Engineer: The target is a PilZ domain-containing protein from Paenibacillaceae.

Target sequence: MINTRRTEPFRYSLNPPIAASLEIVSIDGQALPLKPAQIELIDISKSGCRVRTELNLHASSHVIRVLLHVRLSDENRTFSGEIRWQRELEPPNHHYGLHLELNDEEKEALNVELRGMAASRRIIVK

Starting minibinder sequence: MSEAERELRKLMKLIALIVELAVQYYDPEDFERIFARIEEIIEEFAREMEGEGVEVEYSQKPEYPDKGKGGKIRYEVSVTLRPLNQ

Predicted structure:
Amino acid sequence: MINTRRTEPFRYSLNPPIAASLEIVSIDGQALPLKPAQIELIDISKSGCRVRTELNLHASSHVIRVLLHVRLSDENRTFSGEIRWQRELEPPNHHYGLHLELNDEEKEALNVELRGMAASRRIIVK
Amino acid sequence: MSEAERELRKLMKLIALIVELAVQYYDPEDFERIFARIEEIIEEFAREMEGEGVEVEYSQKPEYPDKGKGGKIRYEVSVTLRPLNQ
Repeated sequence: MINTRRTEPFRYSLNPPIAASLEIVSIDGQALPLKPAQIELIDISKSGCRVRTELNLHASSHVIRVLLHVRLSDENRTFSGEIRWQRELEPPNHHYGLHLELNDEEKEALNVELRGMAASRRIIVK
Repeated sequence: MSEAERELRKLMKLIALIVELAVQYYDPEDFERIFARIEEIIEEFAREMEGEGVEVEYSQKPEYPDKGKGGKIRYEVSVTLRPLNQ
């Protein structure tokens, strides 16, 4: 059962996962000239997301700031964020929880797009 | 000096991760840019330590395989701290 009446932000599971790119902006405050890595977006809400990649970022030991570039349905979006946790799931993959830094306008735009995708049965609300 | 050693350990962990990412994901054409950035980071560290009375000596030796090894690379770095002249 999907519970949409909780006080927590809605989180949308993407099935299939959506191809996206992750740009590592800085590690421990040091800007790096790294090209974006191709990753998979697993779920997303207005405040966070979960991504999957074979890259090991050692996020428990470092402060890693990122840009997430993704097209959810209609629009290319870029989200600034920070990695909050790392888990080893489905080897050789790593899963990362990202905090997304969105202002109110960006959150609203994202919510509208995600609700539209749910209506078209492209994603599952959890 | 113990504060400087703590900061050096943080620096070396950062460098290790950057090199690991270079080996795991990036093409040889990216390595020179990445290693140049590492040198900039070490030099910034060195300037900060000098302002705290600590001299930093460093060397780095990136080695690029040229026998079609597809991005296998070695990177050796050494960083030494010494108090400035008393």

All structures and outcomes here are computational predictions, assessed at the binding interface, and none is a measurement.

Is binding to the target preserved, improved, or reduced following L17R+I18T+R37K?

Analyst: Greatly reduced, in the prediction. In the parent, binder Leu17 rests against the target's Ile27, Leu57, His58 and His62, and binder Ile18 against target Leu32. Binder Arg37 hydrogen-bonds to the target's Gln30 and Ala31 backbone and lies on its Pro33. The variant has no reliable placement. Making hydrophobic contacts polar may contribute, but no mutation can be singled out.

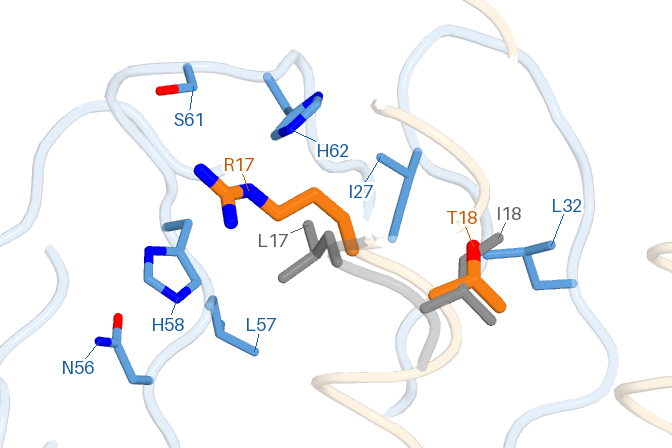
L17R and I18T near target Ile27, Leu32, Leu57, His58 and His62, with old side chains gray, new ones orange and target residues blue. Throughout, dashed lines are the polar contacts of just the one model drawn; the text follows the consensus of the predictions, so the two can differ.

Engineer: Is the E20K+E44Y variant a stronger binder?

Analyst: No, it's predicted to be weaker. Binder Glu20, on the first helix, hydrogen-bonds to target His58 and packs against it, whereas lysine only grazes it. Binder Glu44 just brushes target Gln30, and tyrosine finds no lasting contact. Losing the carboxylate's hydrogen bond is the likelier cause, though it isn't isolated.

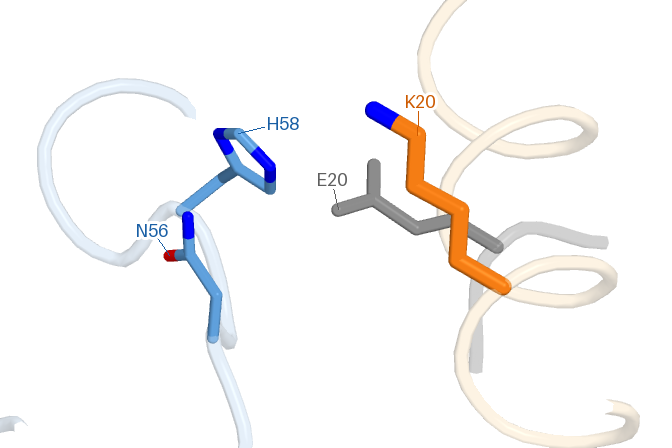
E20K beside target Asn56 and His58.

Engineer: Is the Y25Q+R37E variant a weaker or stronger partner for the target?

Analyst: Much weaker, the model suggests. Binder Tyr25, in a loop, covers target Ala37 and Leu55. Glutamine keeps Leu55 and bonds to the target's Lys35 backbone. At binder position 37, glutamate loses arginine's hydrogen bonds and only skims target Leu32 and Pro33. A carboxylate can't replace arginine as a donor, which may explain part of the drop.

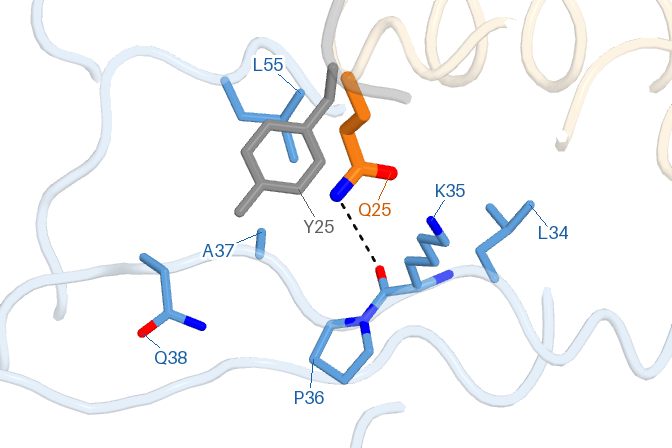
Y25Q near target Lys35, Ala37 and Leu55.

Engineer: Any binding benefit from D66E?

Analyst: No benefit or harm is predicted. Neither acid makes a lasting target contact from this binder loop, and the parent stays.

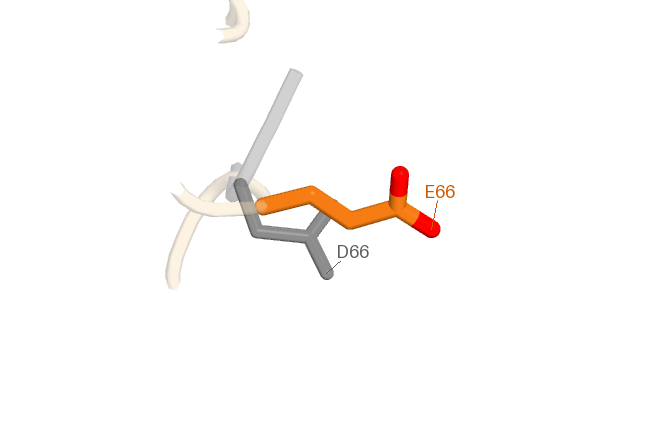
D66E, with no target residue close enough to draw.

Engineer: Choose one label for R37P: beneficial, detrimental, or neutral.

Analyst: Strongly detrimental, as computed. Proline still touches target Pro33 but can't bond to target Gln30 or Ala31. Binder Arg33 also loses its bond to the target's Pro33 backbone, and binder Ile34 leaves target Leu34. Proline may distort the second helix as well as removing arginine's donors.

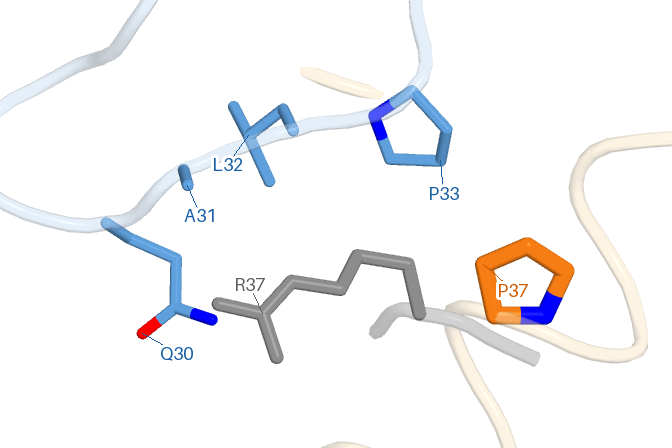
R37P facing target Gln30, Ala31, Leu32 and Pro33.

Engineer: Could L14A+R37F give the binder a tighter hold on the target?

Analyst: No, a far looser hold is predicted. Binder Leu14 sits against target Ile27 and Gln30, which alanine hardly reaches. Binder Phe37 lies along target Ala31, Leu32 and Pro33 without arginine's hydrogen bonds. Binder Gln24 gains a bond to the target's Asn56 backbone, but that apparently can't offset the combined losses.

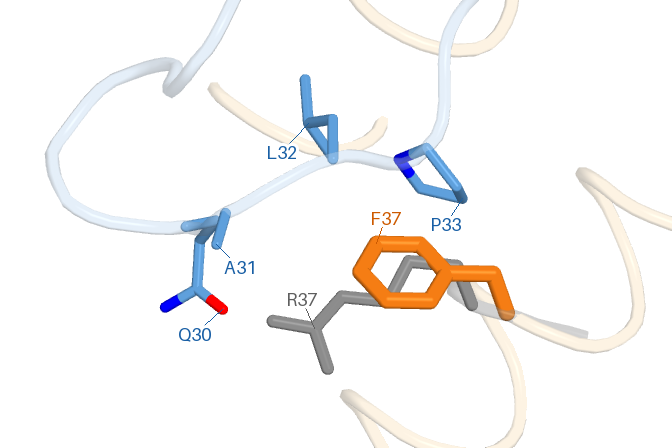
R37F alongside target Gln30, Ala31, Leu32 and Pro33.

Engineer: Does I41K preserve, improve, or reduce binding?

Analyst: It sharply reduces predicted binding. Binder Ile41, on the second helix, packs against target Gln30. Lysine scarcely meets it, and binder Arg33 loses its bond to the target's Pro33 backbone. A flexible, charged chain seems a poor substitute for a compact hydrophobic one.

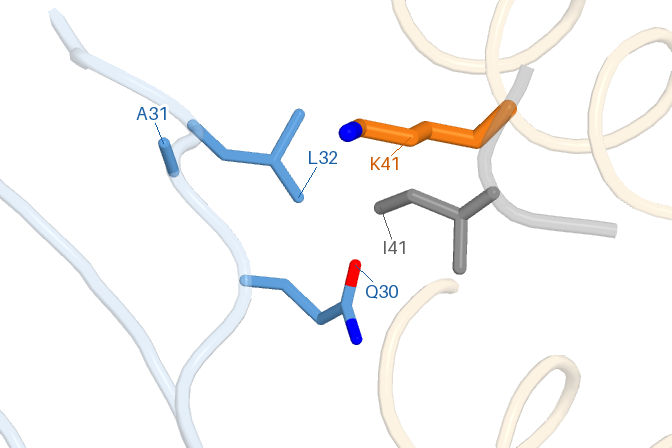
I41K near target Gln30, Ala31 and Leu32.

Engineer: Is the I41F variant a stronger binder?

Analyst: No, it's modelled as much weaker. Phenylalanine keeps the contact with target Gln30 and adds target Leu32, so the contacts don't explain the loss. With both lysine and phenylalanine costly, I infer that isoleucine's size and shape matter here.

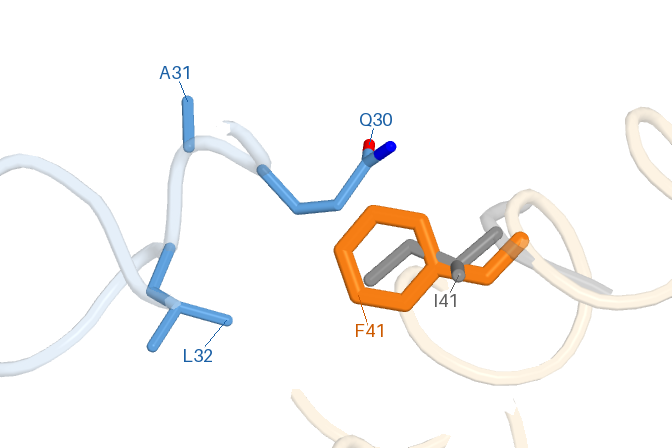
I41F near target Gln30, Ala31 and Leu32.

Engineer: Is Y26Q+D30Y+E43Q a weaker or stronger partner for the target?

Analyst: Stronger, by prediction, and it becomes the parent. Binder Tyr26 packs against target Leu34 and Lys35 and bonds to the Lys35 backbone. Gln26 makes no lasting contact in this model, but the new binder Tyr30 takes over those interactions, giving up Asp30's salt bridge to target Lys35. Binder position 43 stays out of contact.

Nearby, binder Leu21 gains target Leu34, binder Ile34 gains target Pro33, and binder Tyr25 shifts from target Ala37 and Leu55 to Lys35. Binder Arg33 loses its backbone bond. The ring may cover this loop better from its new position, but credit belongs to the set.

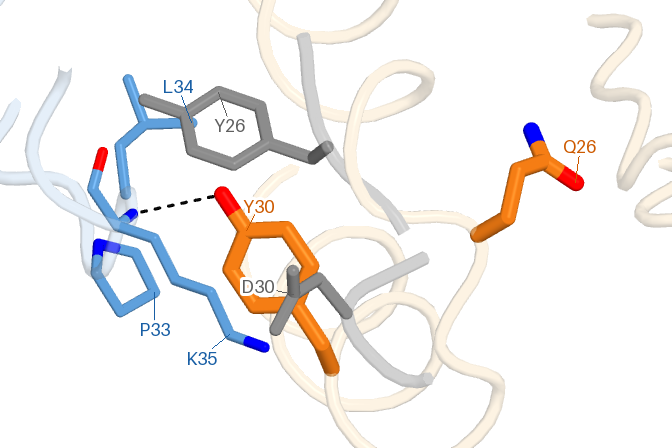
D30Y and Y26Q beside target Pro33, Leu34 and Lys35.

Engineer: Any binding benefit from E44Q?

Analyst: Neither benefit nor harm is expected. Binder Glu44 only brushes target Gln30, and glutamine makes no lasting contact, so the charge seems unimportant. The parent keeps glutamate.

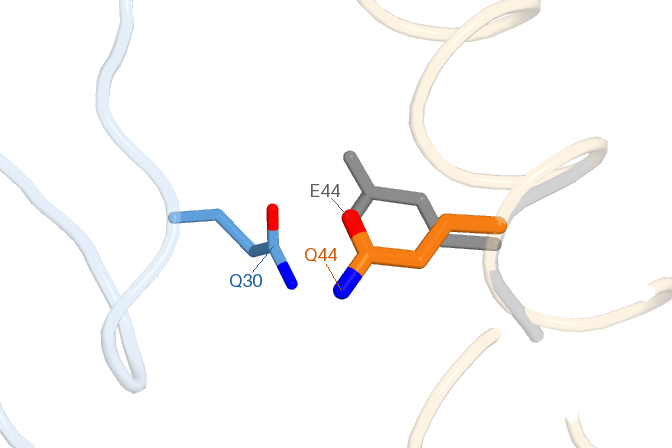
E44Q near target Gln30.

Engineer: Choose one label for V23I+D27P: beneficial, detrimental, or neutral.

Analyst: Beneficial in the model, and both mutations carry forward. Binder position 23 has no stable target contact either way. In the binder's loop, Pro27 packs against target Lys35, replacing Asp27's salt bridge. Binder Gln24 now meets target Leu55 and bonds to the Asn56 backbone, and binder Tyr25 moves from target Lys35 back to Ala37. Binder Leu21 leaves target Leu34 and Leu57. Proline may stiffen the loop in a useful shape, though its effect isn't separated from V23I.

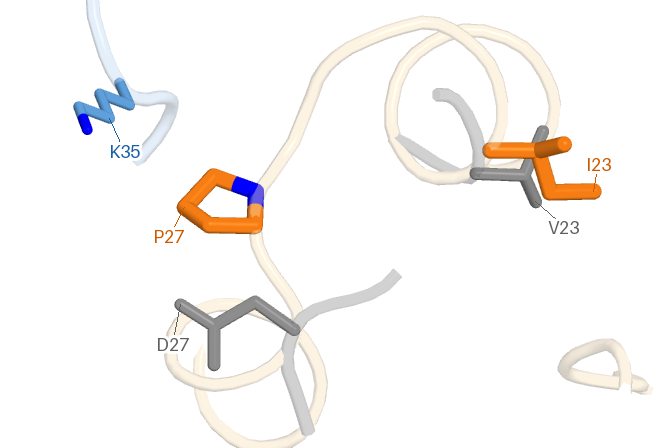
D27P and V23I with target Lys35, the old binder laid onto the new pose.

Engineer: Could E44Q give this parent a tighter hold on the target?

Analyst: No, the predicted hold stays similar. Again only a glancing contact with target Gln30 disappears, and the mutation isn't kept.

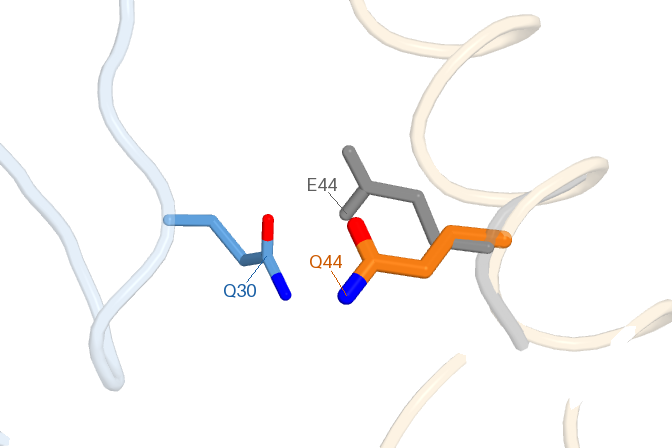
E44Q and target Gln30.

Engineer: Is binding preserved, improved, or reduced following Q24N+Y30D+R33A?

Analyst: Greatly reduced, as modelled. In the parent, binder Gln24 engages target Leu55 and Asn56, binder Tyr30 covers target Leu34 and Lys35, and binder Arg33 lies against target Pro33. All three side chains shrink, possibly removing too much support together. The variant's placement is too uncertain to read new contacts.

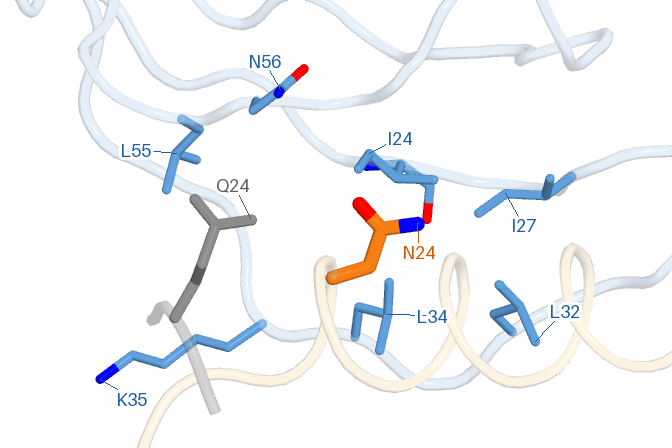
Q24N near target Leu55 and Asn56, with the variant laid onto the earlier design's pose.

Engineer: Is the Q24L+Q26I+Y30D variant a stronger binder?

Analyst: No, it's predicted to be far weaker. In this parent, binder Gln26 packs against target Leu34 and Lys35 and bonds to the Lys35 backbone. Isoleucine keeps only Leu34. Binder Leu24 makes no lasting contact, and binder Asp30 trades tyrosine's packing for a salt bridge to target Lys35. Binder Ile34 slips from target Leu34 to Pro33, while binder Leu21 gains target Leu55 and Leu57. Lost backbone hydrogen bonds may contribute.

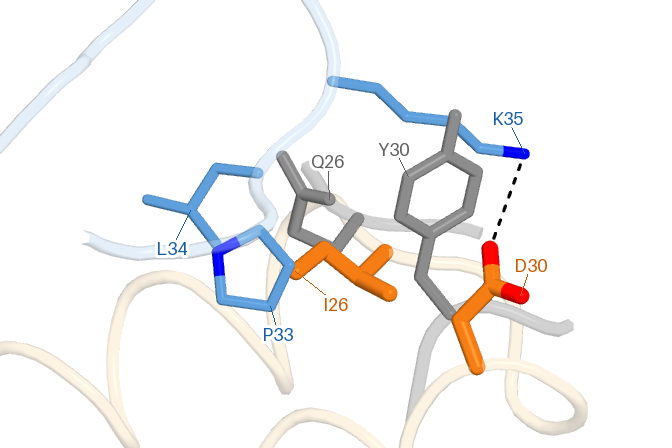
Q26I and Y30D beside target Pro33, Leu34 and Lys35.

Engineer: Is K13T+Q24M a weaker or stronger partner for the target?

Analyst: Neither, by prediction, so the parent stays. Binder position 13 only skims target His62 with either residue. Binder Met24 keeps the packing on target Leu55 but drops the bond to the Asn56 backbone, which suggests that bond is dispensable.

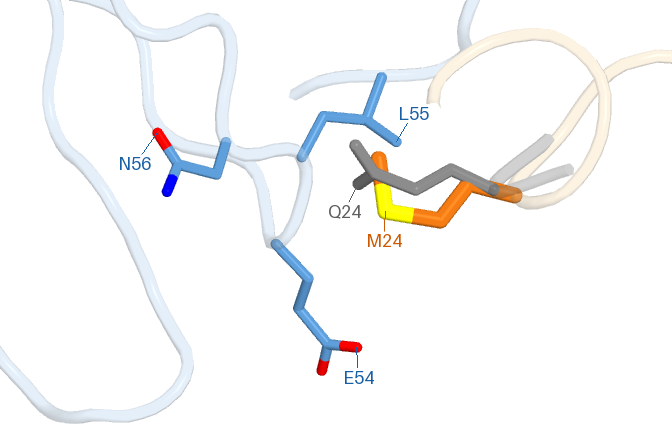
Q24M near target Glu54, Leu55 and Asn56.

Engineer: Any binding benefit from Q24N+Y30D?

Analyst: No predicted benefit or harm, and neither is kept. Binder Asn24 loses glutamine's contacts, while binder Asp30 gives up target Leu34 but packs against target Lys35 and forms a salt bridge with it. Binder Tyr25 exchanges target Ala37 for a bond to the Glu54 backbone. The same pair with R33A fares far worse, so binder Arg33 matters in this background, perhaps through its packing on target Pro33.

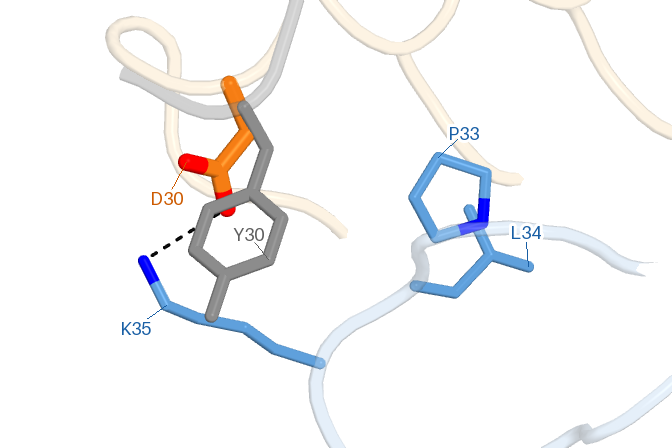
Y30D beside target Pro33, Leu34 and Lys35.

Engineer: Choose one label for Q24L+Y30D+E52K: beneficial, detrimental, or neutral.

Analyst: Neutral, as computed, leaving the parent unchanged. Binder Leu24 touches target Leu55 without the Asn56 bond, and binder Asp30 again pairs with target Lys35. Binder position 52 stays out of contact. Binder Tyr25 gains target Pro36, while binder Arg33 comes close to the like charge of target Lys35. Since Q24L+Y30D is tolerated here, Q26I is the likely cause of the earlier drop, although E52K also differs.

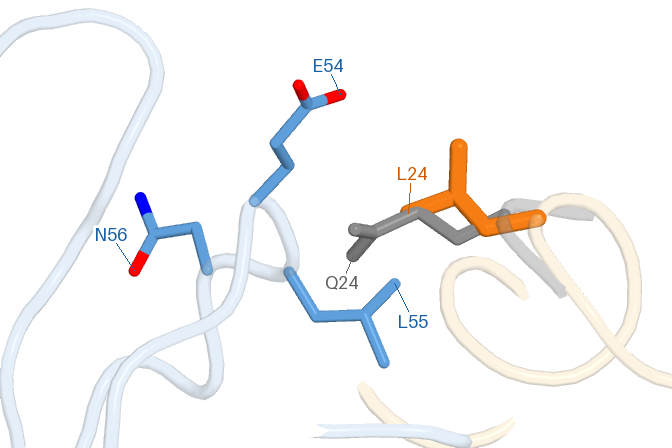
Q24L near target Glu54, Leu55 and Asn56.

Engineer: Could V77L give the binder a tighter hold on the target?

Analyst: Yes, a tighter hold is predicted, and the mutation is kept. Neither side chain has a stable target contact from the binder's second strand, so contacts don't explain the gain. Leucine might improve packing within the binder, but that is conjecture.

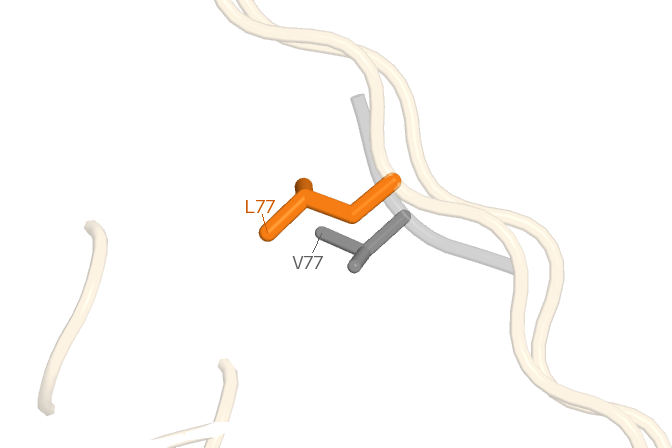
V77L, with no target residue close enough to draw.

Engineer: Which design comes out best overall?

Analyst: That last variant, carrying V23I+Y26Q+D27P+D30Y+E43Q+V77L. It is predicted to bind far better than the start, with a confidently modelled interface.

Final sequence: MSEAERELRKLMKLIALIVELAIQYQPPEYFERIFARIEEIIQEFAREMEGEGVEVEYSQKPEYPDKGKGGKIRYELSVTLRPLNQ

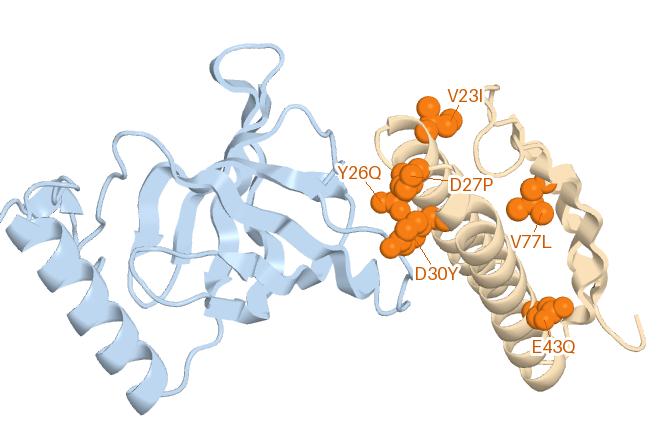
The whole final complex, with the target pale blue, the binder pale orange and side chains that differ from the start as orange spheres.

Engineer: What does this target want from a binder?

Analyst: The predictions favor close packing along the target's stretch from Ile27 to Ala37, supported by hydrogen bonds to its backbone. On the binder's first helix, the best design keeps hydrophobic Leu14, Leu17 and Ile18 against target Ile27 and Leu32, plus Glu20 to bond with target His58. Those positions only change in combinations, so their individual roles are less certain.

On the second helix, the predictions favor Arg37 donating hydrogen bonds to target Gln30 and Ala31, a compact Ile41 against Gln30, and Arg33 and Ile34 against target Pro33 and Leu34. Around target Lys35, they favor binder Gln26 for the backbone bond, with Pro27 and Tyr30 for packing and Tyr25 reaching target Ala37 and Leu55. Salt bridges to Lys35 seem optional, and binder position 24 accepts several side chains. Away from the interface, leucine is preferred to valine at binder position 77.

The predictions argue against lysine or phenylalanine at binder position 41 and proline at 37, and every variant replacing Arg37 fares much worse. They also caution against making the first helix's hydrophobic face polar, putting isoleucine at 26, or trimming Arg33 along with Gln24 and Tyr30.